# Design review: a minibinder against a Puniceicoccales VOC family protein

The starting design is a 94-residue helical minibinder that rests its second and third helices against a site made mostly of β-strands. Its target is a VOC family protein from Puniceicoccales, possibly a single domain of the full protein.

Target sequence: MKNLKAVIPVIHSTNIEVSLQYYCEGLGFTKEWDYCQGEGTERVTYVGLQLEGIWIHLSSFSGDGVTGSVTAFAVSDVDALFSKFQSNKIEVGLEPCDQSWGNREMYLNDPDGNHLRFIQEK

Starting design: GLSAADAAVVLEALREFVREYRRFRRRQRRRGGGGESSREERRRAASRLMSEAYDALKDKANVTPARFFFLLERALQAVDEGDEAAREFLRSLQ

Folding the sequences together gives this model.
């Protein structure tokens, strides 16, 4: 039986609403749940996001890391993702490019400067 | 790790979450339905129950938000998989 059951990156956000626009409207994640303190108009400070069974969290809590993280996603078709992100007007830092080590890779920066890498193994 | 006292508070909050979320899912299945309306109802319930669980423990135990929400999300997934997975999740906490 496998010992590891899951990994969920926690990405630090300084403005959850801006990050939600980026990750959900831009990258296609679904917000599956959020945390607001109390009832009413309390600001969202933590969210759970899912895309194709891959989970990430966004946190604005000061104890949950800092901006500038690096998260790599292994993907089947980085060019299809690029086309989707481009149609959603996402700025792409490194467009899909063959690397000398055999991968085809695309790099993004989220609104807080966290690095997202999408890596297609060949 | 967590102190024994903090671990007990976290475990109780997780058990309460599992109980309430299973109860919600049973009610939702009895009403039938599907599609986007049903998925949105589930997301709202998950958000409410996760918030209640964290708010119940945040002043009683020294646990980081990321650590607790990781466990809550694992519980959510277990309940959505079915009763066997939910029971296994609860056993793994003991």
């Amino acid at each position: 039986m496998k010992n590891l059951k899951a990994v969920i990156p926690v990405i630090h956000s300084t403005n959850i609403e801006v990050s939600l626009q980026y990750y959900c409207e831009g990258l296609g994640f679904t917000k599956e749940w959020d945390y607001c303190q109390g009832e009413g108009t309390e600001r969202v400070t933590y969210v759970g996001l899912q895309l194709e069974g891959i989970w990430i969290h966004l946190s604005s809590f000061s104890g949950d890391g800092v901006t500038g993280s690096v998260t790599a996603f292994a993907v089947s078709d980085v060019d299809a993702l690029f086309s989707k992100f481009q149609s959603n007007k996402i700025e792409v830092g490194l467009e899909p490019c063959d690397q000398s080590w055999g991968n085809r890779e695309m790099y993004l920066n989220d609104p807080d400067g966290n690095h997202l890498r999408f890596i297609q193994e060949k | 790790g967590l102190s024994a006292a903090d671990a007990a508070v976290v475990l109780e909050a997780l058990r309460e979450f599992v109980r309430e979320y299973r109860r919600f899912r049973r009610r939702q299945r009895r009403r039938g339905g599907g599609g986007e309306s049903s998925r949105e109802e589930r997301r709202r319930a998950a958000s409410r129950l996760m918030s209640e669980a964290y708010d119940a423990l945040k002043d009683k135990a020294n646990v980081t938000p990321a650590r607790f929400f990781f466990l809550l999300e694992r519980a959510l997934q277990a309940v959505d998989e079915g009763d066997e997975a939910a029971r296994e999740f609860l056993r793994s906490l003991q």

On helix 2, the binder's Arg43 forms a salt bridge with target Glu32, Ser47 hydrogen-bonds to target Asp34, and Met50 lies against target Trp33. The binder's Ser51, Tyr54 and Asp55 gather around target Tyr35.

On helix 3, the binder's Pro65 and Ala66 sit by the target loop holding Phe61 and Asp64. Further along, binder residues Phe69, Phe70, Glu73, Arg74 and Gln77 cover a largely aromatic and aliphatic surface that includes the target's Ala6, Ile8, Trp33, Tyr35, Tyr46, Trp55 and His57.

All structures and binding changes here are computed by a model, not measured. Each candidate is made from the running best, initially the starting design, and compared with it.

## 1. Phe69→Leu

The binder's Phe69, on helix 3, packs against the target's Trp33, Tyr35 and Tyr46. Substituting leucine is predicted to weaken binding greatly, and the edit is dropped. The model cannot place this candidate with confidence. Leucine is hydrophobic but smaller and not flat, so it probably fits these aromatic neighbours less well than a ring does.

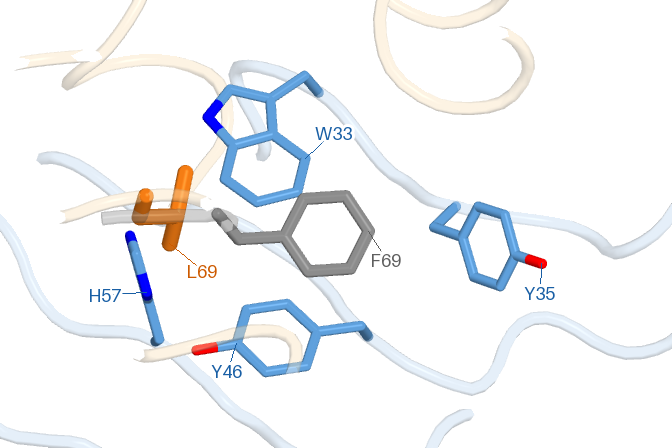
Phe69→Leu is laid onto the earlier design's pose beside target Trp33, Tyr35, Tyr46 and His57, with the old side chain gray, the new one orange and target residues blue. Each close-up shows one of several predicted models, with close polar atoms joined by dashes; the text counts only contacts that most of the models share.

## 2. Phe70→Leu

Next along helix 3, the binder's Phe70 rests on target Ile8. With leucine here, predicted binding is essentially unchanged, and the running best stands. Leu70 keeps the Ile8 contact and also reaches the target's Val10 and His57. This partly aliphatic patch seems to accept a hydrophobic side chain with or without a ring, and the extra contacts bring no evident gain.

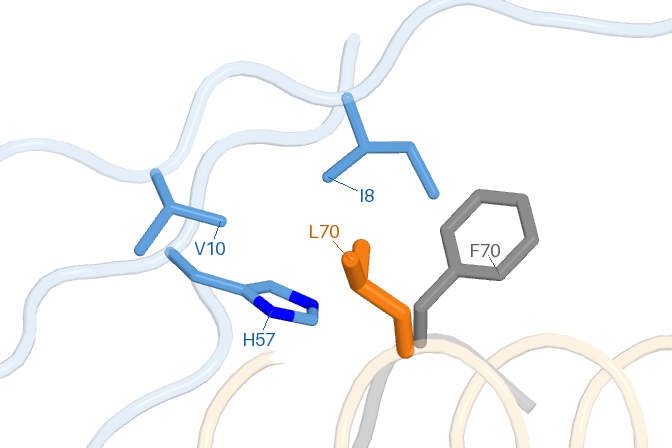
Phe70→Leu is shown with target Ile8, Val10 and His57.

## 3. Phe69→Tyr

This edit adds a hydroxyl to the binder ring that sits among target Trp33, Tyr35 and Tyr46. It is predicted to weaken binding sharply and is not kept. No reliable pose emerges. Aromatic character alone is evidently insufficient, perhaps because the hydroxyl finds neither room nor a hydrogen-bond partner.

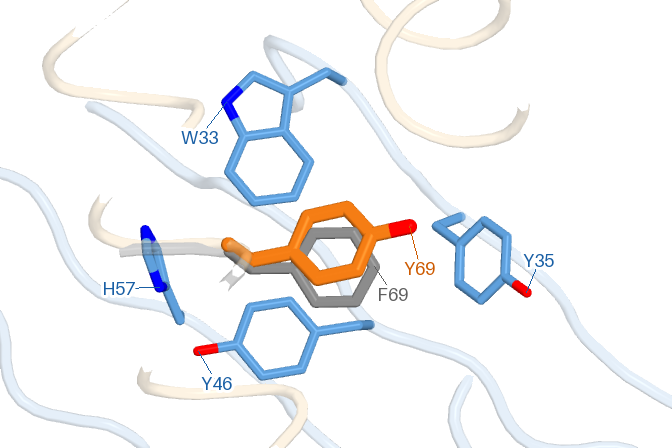
Phe69→Tyr appears among target Trp33, Tyr35, Tyr46 and His57.

## 4. Glu73→Val

The binder's Glu73, on helix 3, hydrogen-bonds to target Trp33 and His57 and packs against His57 and Trp55. Valine is predicted to weaken binding severely, so glutamate stays. The candidate's placement is uncertain. Valine may put nonpolar bulk against the polar ring nitrogens of the target's Trp33 and His57, and its β-branching also suits a helix less well.

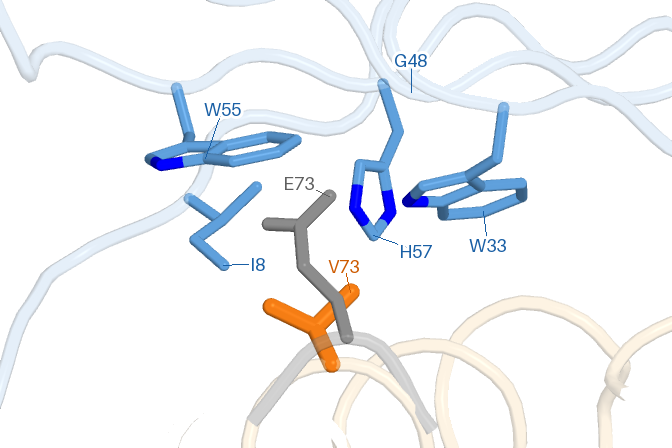
Glu73→Val is shown with target Ile8, Trp33, Gly48, Trp55 and His57.

## 5. Lys58→His/Glu73→Tyr

The binder's Lys58, on helix 2, only grazes target Tyr35, while its Glu73 hydrogen-bonds to target Trp33 and His57. Together the edits are predicted to weaken binding greatly, and neither is retained. The model settles on no dependable arrangement. Tyrosine could be too bulky for the space glutamate occupies, but its effect cannot be separated from that of the histidine.

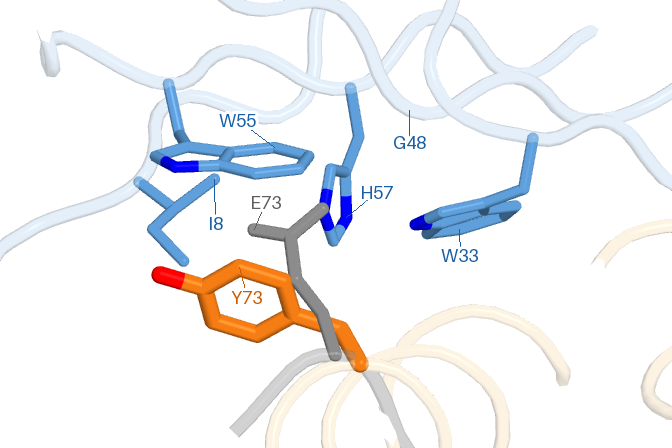
Glu73→Tyr is drawn beside target Ile8, Trp33, Gly48, Trp55 and His57.

## 6. Asp55→Asn

On helix 2, the binder's Asp55 packs against target Tyr35 and hydrogen-bonds to it. Exchanging the acid for an amide leaves predicted binding about level, and the running best keeps aspartate. Asn55 makes the same contacts, which suggests that a hydrogen-bonding group of this size serves whether or not it is charged.

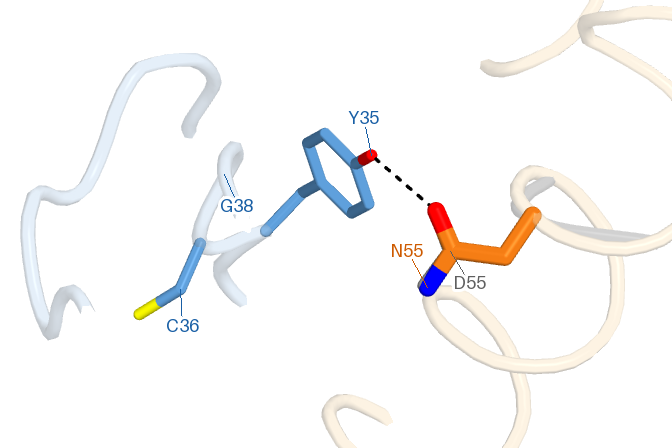
Asp55→Asn is shown near target Tyr35, Cys36 and Gly38.

## 7. Phe69→Gln

Glutamine replaces the binder ring that contacts target Trp33, Tyr35 and Tyr46. The change is predicted to weaken binding by a wide margin and is set aside. The model gives no trustworthy pose. A flexible polar side chain probably cannot reproduce the ring's packing, and burying an amide without partners is costly.

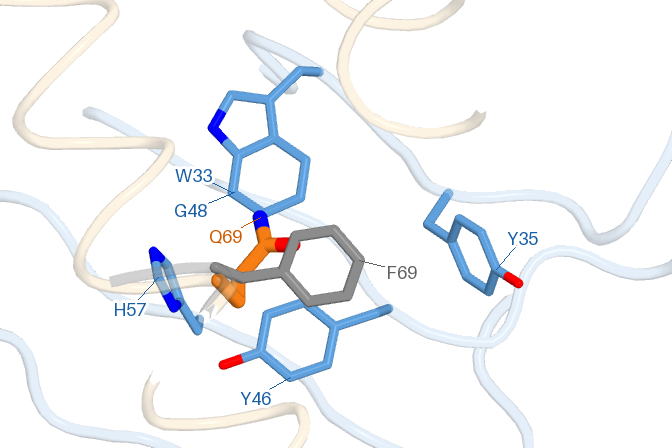
Phe69→Gln is laid onto the earlier design's pose with target Trp33, Tyr35, Tyr46, Gly48 and His57.

## 8. Glu73→Ser

This edit shortens and neutralizes the binder side chain that hydrogen-bonds to target Trp33 and His57 and leans on target Trp55. Predicted binding hardly moves, so the running best remains. Ser73 makes only glancing contact with the target's Ile8, Trp33, Trp55 and His57. Glutamate's hydrogen bonds therefore look dispensable, perhaps because they only just repay the cost of taking its charge out of water. By inference, valine's problem lies more in what it adds than in what it removes.

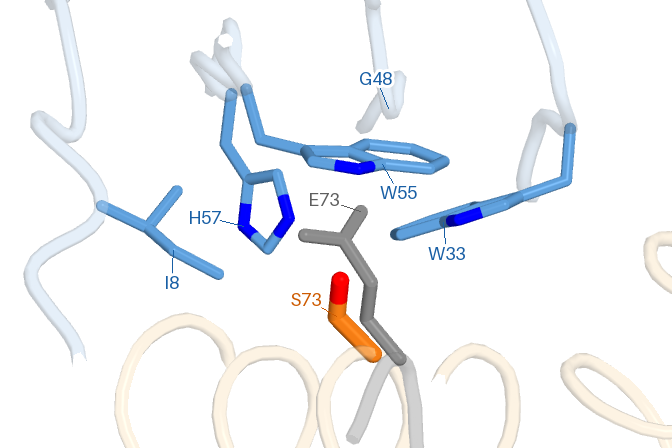
Glu73→Ser appears with target Ile8, Trp33, Gly48, Trp55 and His57.

## 9. Phe69→Gly

Glycine removes the binder side chain that packs on target Trp33, Tyr35 and Tyr46. This is predicted to weaken binding drastically, and Phe69 stays.

The modelled interface rearranges. Gly69 makes a backbone hydrogen bond to target Tyr35, binder Met50 also meets Tyr35, and binder Tyr54 and Lys58 reach target Gln37. Meanwhile the binder's Asp55 loses its hold on target Tyr35, and its Glu73 loses the hydrogen bond to target Trp33. The phenyl ring apparently helps keep the surrounding contacts in register.

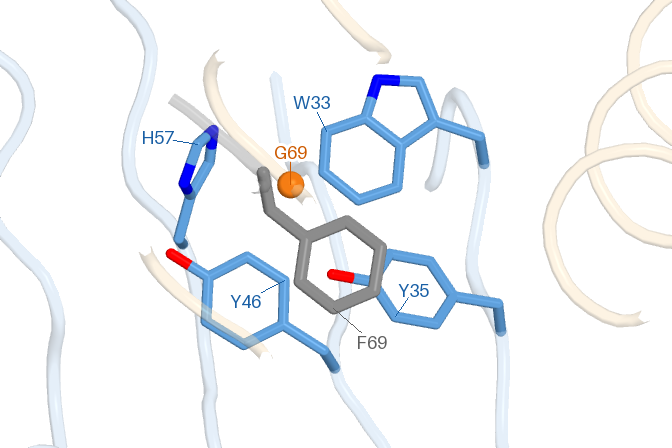
Phe69→Gly is shown with target Trp33, Tyr35, Tyr46 and His57.

## 10. Tyr54→Ala/Glu73→Leu

The binder's Tyr54, on helix 2, packs on target Tyr35, and its Glu73 contacts target Trp33, Trp55 and His57. The pair of edits is predicted to weaken binding greatly and is discarded. The candidate has no well-defined pose. Alanine gives up ring packing, and leucine brings nonpolar bulk to the position where valine fared poorly, so either or both could be responsible.

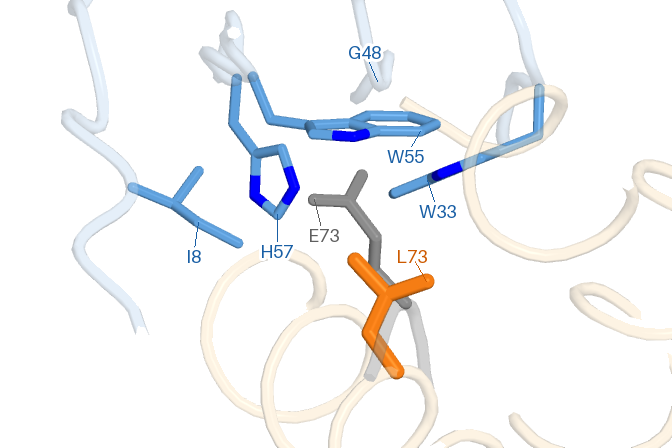
Glu73→Leu is laid onto the earlier design's pose beside target Ile8, Trp33, Gly48, Trp55 and His57.

## 11. Lys58→Phe/Gln77→Met

The binder's Lys58 brushes target Tyr35, and its Gln77, on helix 3, lies against target Trp55. Making both hydrophobic is predicted to weaken binding steeply, and neither edit carries forward. Met77 still packs on target Trp55, while Phe58 finds no persistent partner. These modest contact changes do not explain so large a loss or show which edit causes it.

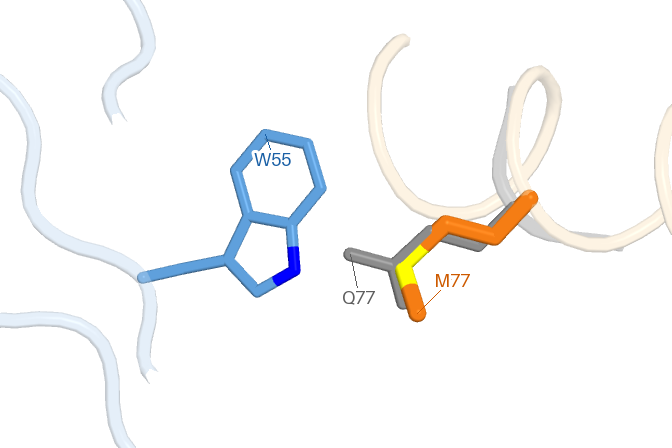
Gln77→Met is shown against target Trp55.

## 12. Arg74→Tyr

The binder's Arg74, on helix 3, packs against Ala6 in a loop near the target's N-terminus. Tyrosine is predicted to weaken binding, so arginine is retained. Tyr74 makes no lasting contact with the target. Arginine's long, flexible chain can probably follow this loop where a rigid ring cannot.

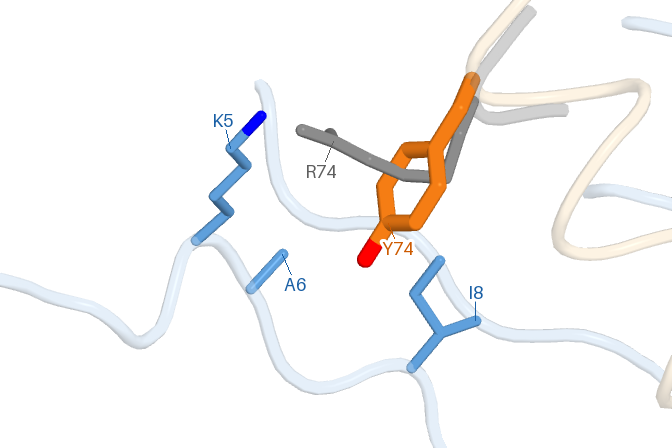
Arg74→Tyr is drawn with target Lys5, Ala6 and Ile8.

## 13. Tyr54→Ile

Here the binder's Tyr54, which packs on target Tyr35, is changed on its own. Isoleucine is predicted to weaken binding severely and is not adopted. The model is unsure how this candidate docks. A shorter, β-branched side chain likely cannot replace the ring-to-ring packing, a reading consistent with the earlier candidate carrying Ala54.

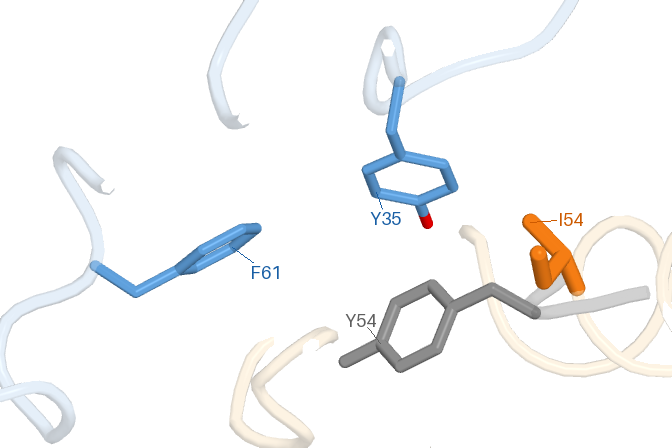
Tyr54→Ile appears beside target Tyr35 and Phe61.

## 14. Ala66→Ile

Early in helix 3, the binder's Ala66 packs on target Val10 and Tyr46, and its backbone hydrogen-bonds to target Asp64. Enlarging it to isoleucine is predicted to weaken binding, and the running best is unchanged. Ile66 packs only on target Asp64, having lost the other contacts and the hydrogen bond, although binder Glu73 gains packing on target Trp33. The space seems to suit a small side chain that lets the helix approach closely.

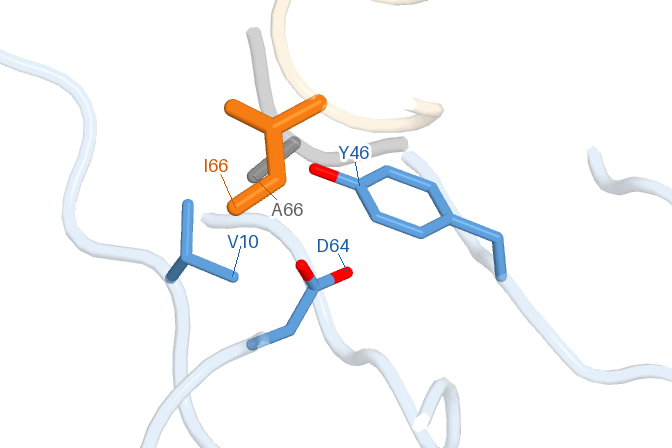
Ala66→Ile is shown with target Val10, Tyr46 and Asp64.

## 15. Glu73→Arg

This edit reverses the charge of the binder residue that hydrogen-bonds to target Trp33 and His57. A large weakening of binding is predicted, and the edit is dropped. No convincing pose is found. Arginine is longer than glutamate and donates hydrogen bonds through its side chain without accepting them, so it may both crowd the site and mismatch the target's ring NH groups.

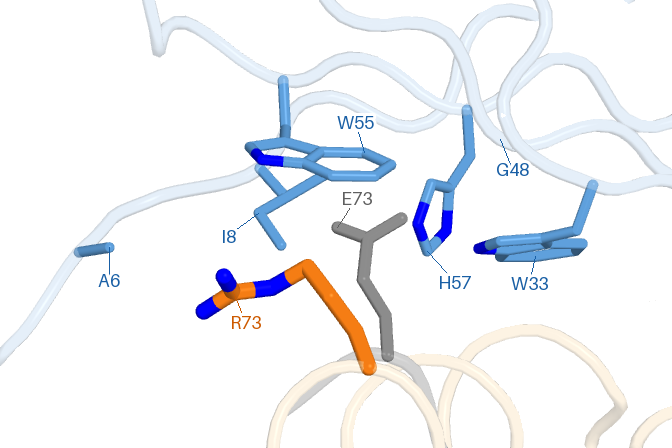
Glu73→Arg is drawn among target Ala6, Ile8, Trp33, Gly48, Trp55 and His57.

## 16. Phe70→Tyr

A hydroxyl is added to the binder ring that rests on target Ile8. The edit is predicted to weaken binding, so Phe70 remains. Tyr70 still packs on Ile8, and binder Glu73 gains packing on target Trp33, but binder Arg74 now lies close to the like-charged target Lys5. That repulsion may contribute. Since leucine is tolerated, the position also seems to prefer a wholly nonpolar side chain.

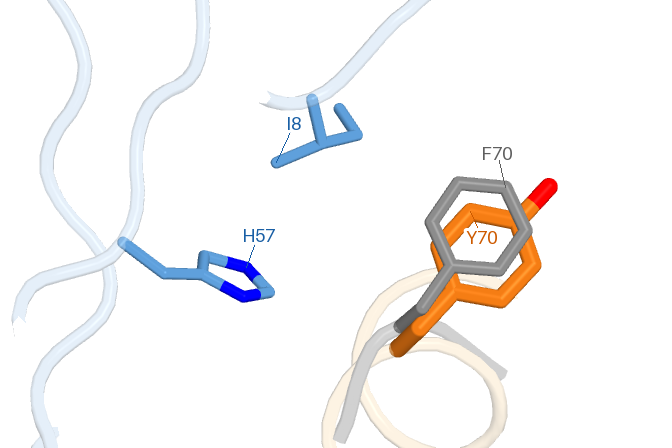
Phe70→Tyr is shown with target Ile8 and His57.

## 17. Tyr54→Phe/Ala66→Ser

The binder's Tyr54 packs on target Tyr35, while its Ala66 contacts target Val10 and Tyr46 and makes a backbone hydrogen bond to target Asp64. The combination is predicted to strengthen binding, and both edits enter the running best.

Phe54 keeps target Tyr35 and adds target Phe61. Ser66 preserves alanine's contacts and adds a side-chain hydrogen bond to target Asp64, and binder Lys58 now hydrogen-bonds to target Tyr35. Phenylalanine retains the ring that isoleucine lacks, and serine is plausibly small enough to fit while offering the carboxylate a donor. Neither edit is tested alone, so the gain belongs to the pair.

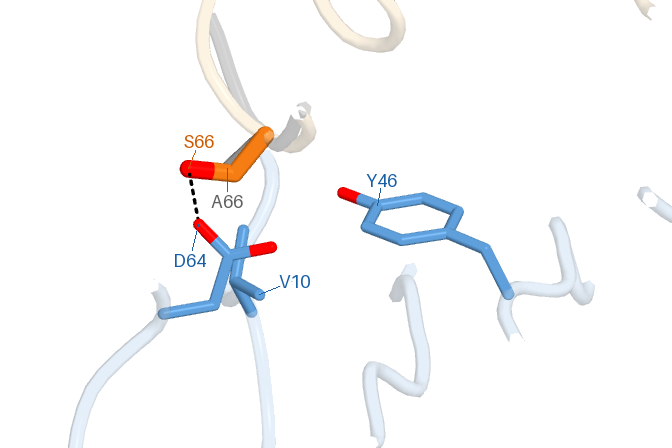
Ala66→Ser appears with target Val10, Tyr46 and Asp64.

## 18. Glu73→Asn

In the running best, which now carries Phe54 and Ser66, the binder's Glu73 packs on target Ile8, Trp55 and His57 and hydrogen-bonds to target Trp33. Asparagine is predicted to strengthen binding, and this candidate becomes the running best. Asn73 keeps those contacts, adding packing on target Trp33 and a hydrogen bond to target His57. Its compact amide can both donate and accept, so it probably reaches partners that serine misses without burying a charge as glutamate does.

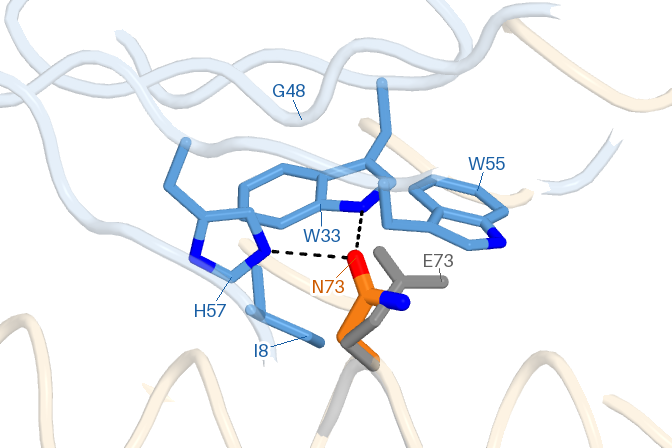
Glu73→Asn is shown with target Ile8, Trp33, Gly48, Trp55 and His57.

## The resulting design

The best design overall carries Tyr54→Phe/Ala66→Ser/Glu73→Asn. It is predicted to bind far more strongly than the starting design, and its interface is modelled with confidence.

Final design: GLSAADAAVVLEALREFVREYRRFRRRQRRRGGGGESSREERRRAASRLMSEAFDALKDKANVTPSRFFFLLNRALQAVDEGDEAAREFLRSLQ

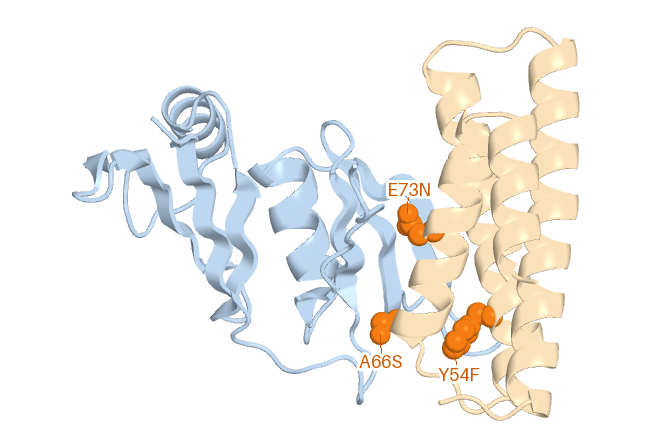
The whole final complex is shown with the target pale blue, the binder pale orange and the side chains that differ from the start as orange spheres.

## What this target wants from a binder

The predictions favor phenylalanine at binder position 69, set among target Trp33, Tyr35 and Tyr46. Leucine, tyrosine, glutamine and glycine all bring large predicted losses there. They also favor an aromatic ring at binder position 54, against target Tyr35, and a small residue at position 66, near target Val10, Tyr46 and Asp64. Phe54 with Ser66 is the preferred combination, and isoleucine is disfavored at both.

At binder position 73, the model prefers a compact polar group that can hydrogen-bond to target Trp33 and His57. Asparagine does best, with glutamate and serine tolerated. Valine and arginine are best avoided, while leucine and tyrosine fare poorly in paired edits.

The model allows more latitude at binder position 70, where phenylalanine or leucine suits target Ile8 but tyrosine does less well, and at position 55, where aspartate or asparagine engages target Tyr35. It prefers Arg74 to tyrosine, and Lys58 with Gln77 to the hydrophobic pair tried. In the final model, binder Arg42 and Arg43 form salt bridges with target Glu32, Ser47 hydrogen-bonds to target Asp34, and Met50, Ser51 and Pro65 add packing, though no edit tests their importance. Overall, the predictions favor closely fitted rings and small, well-placed polar groups over added bulk or hydrophobicity.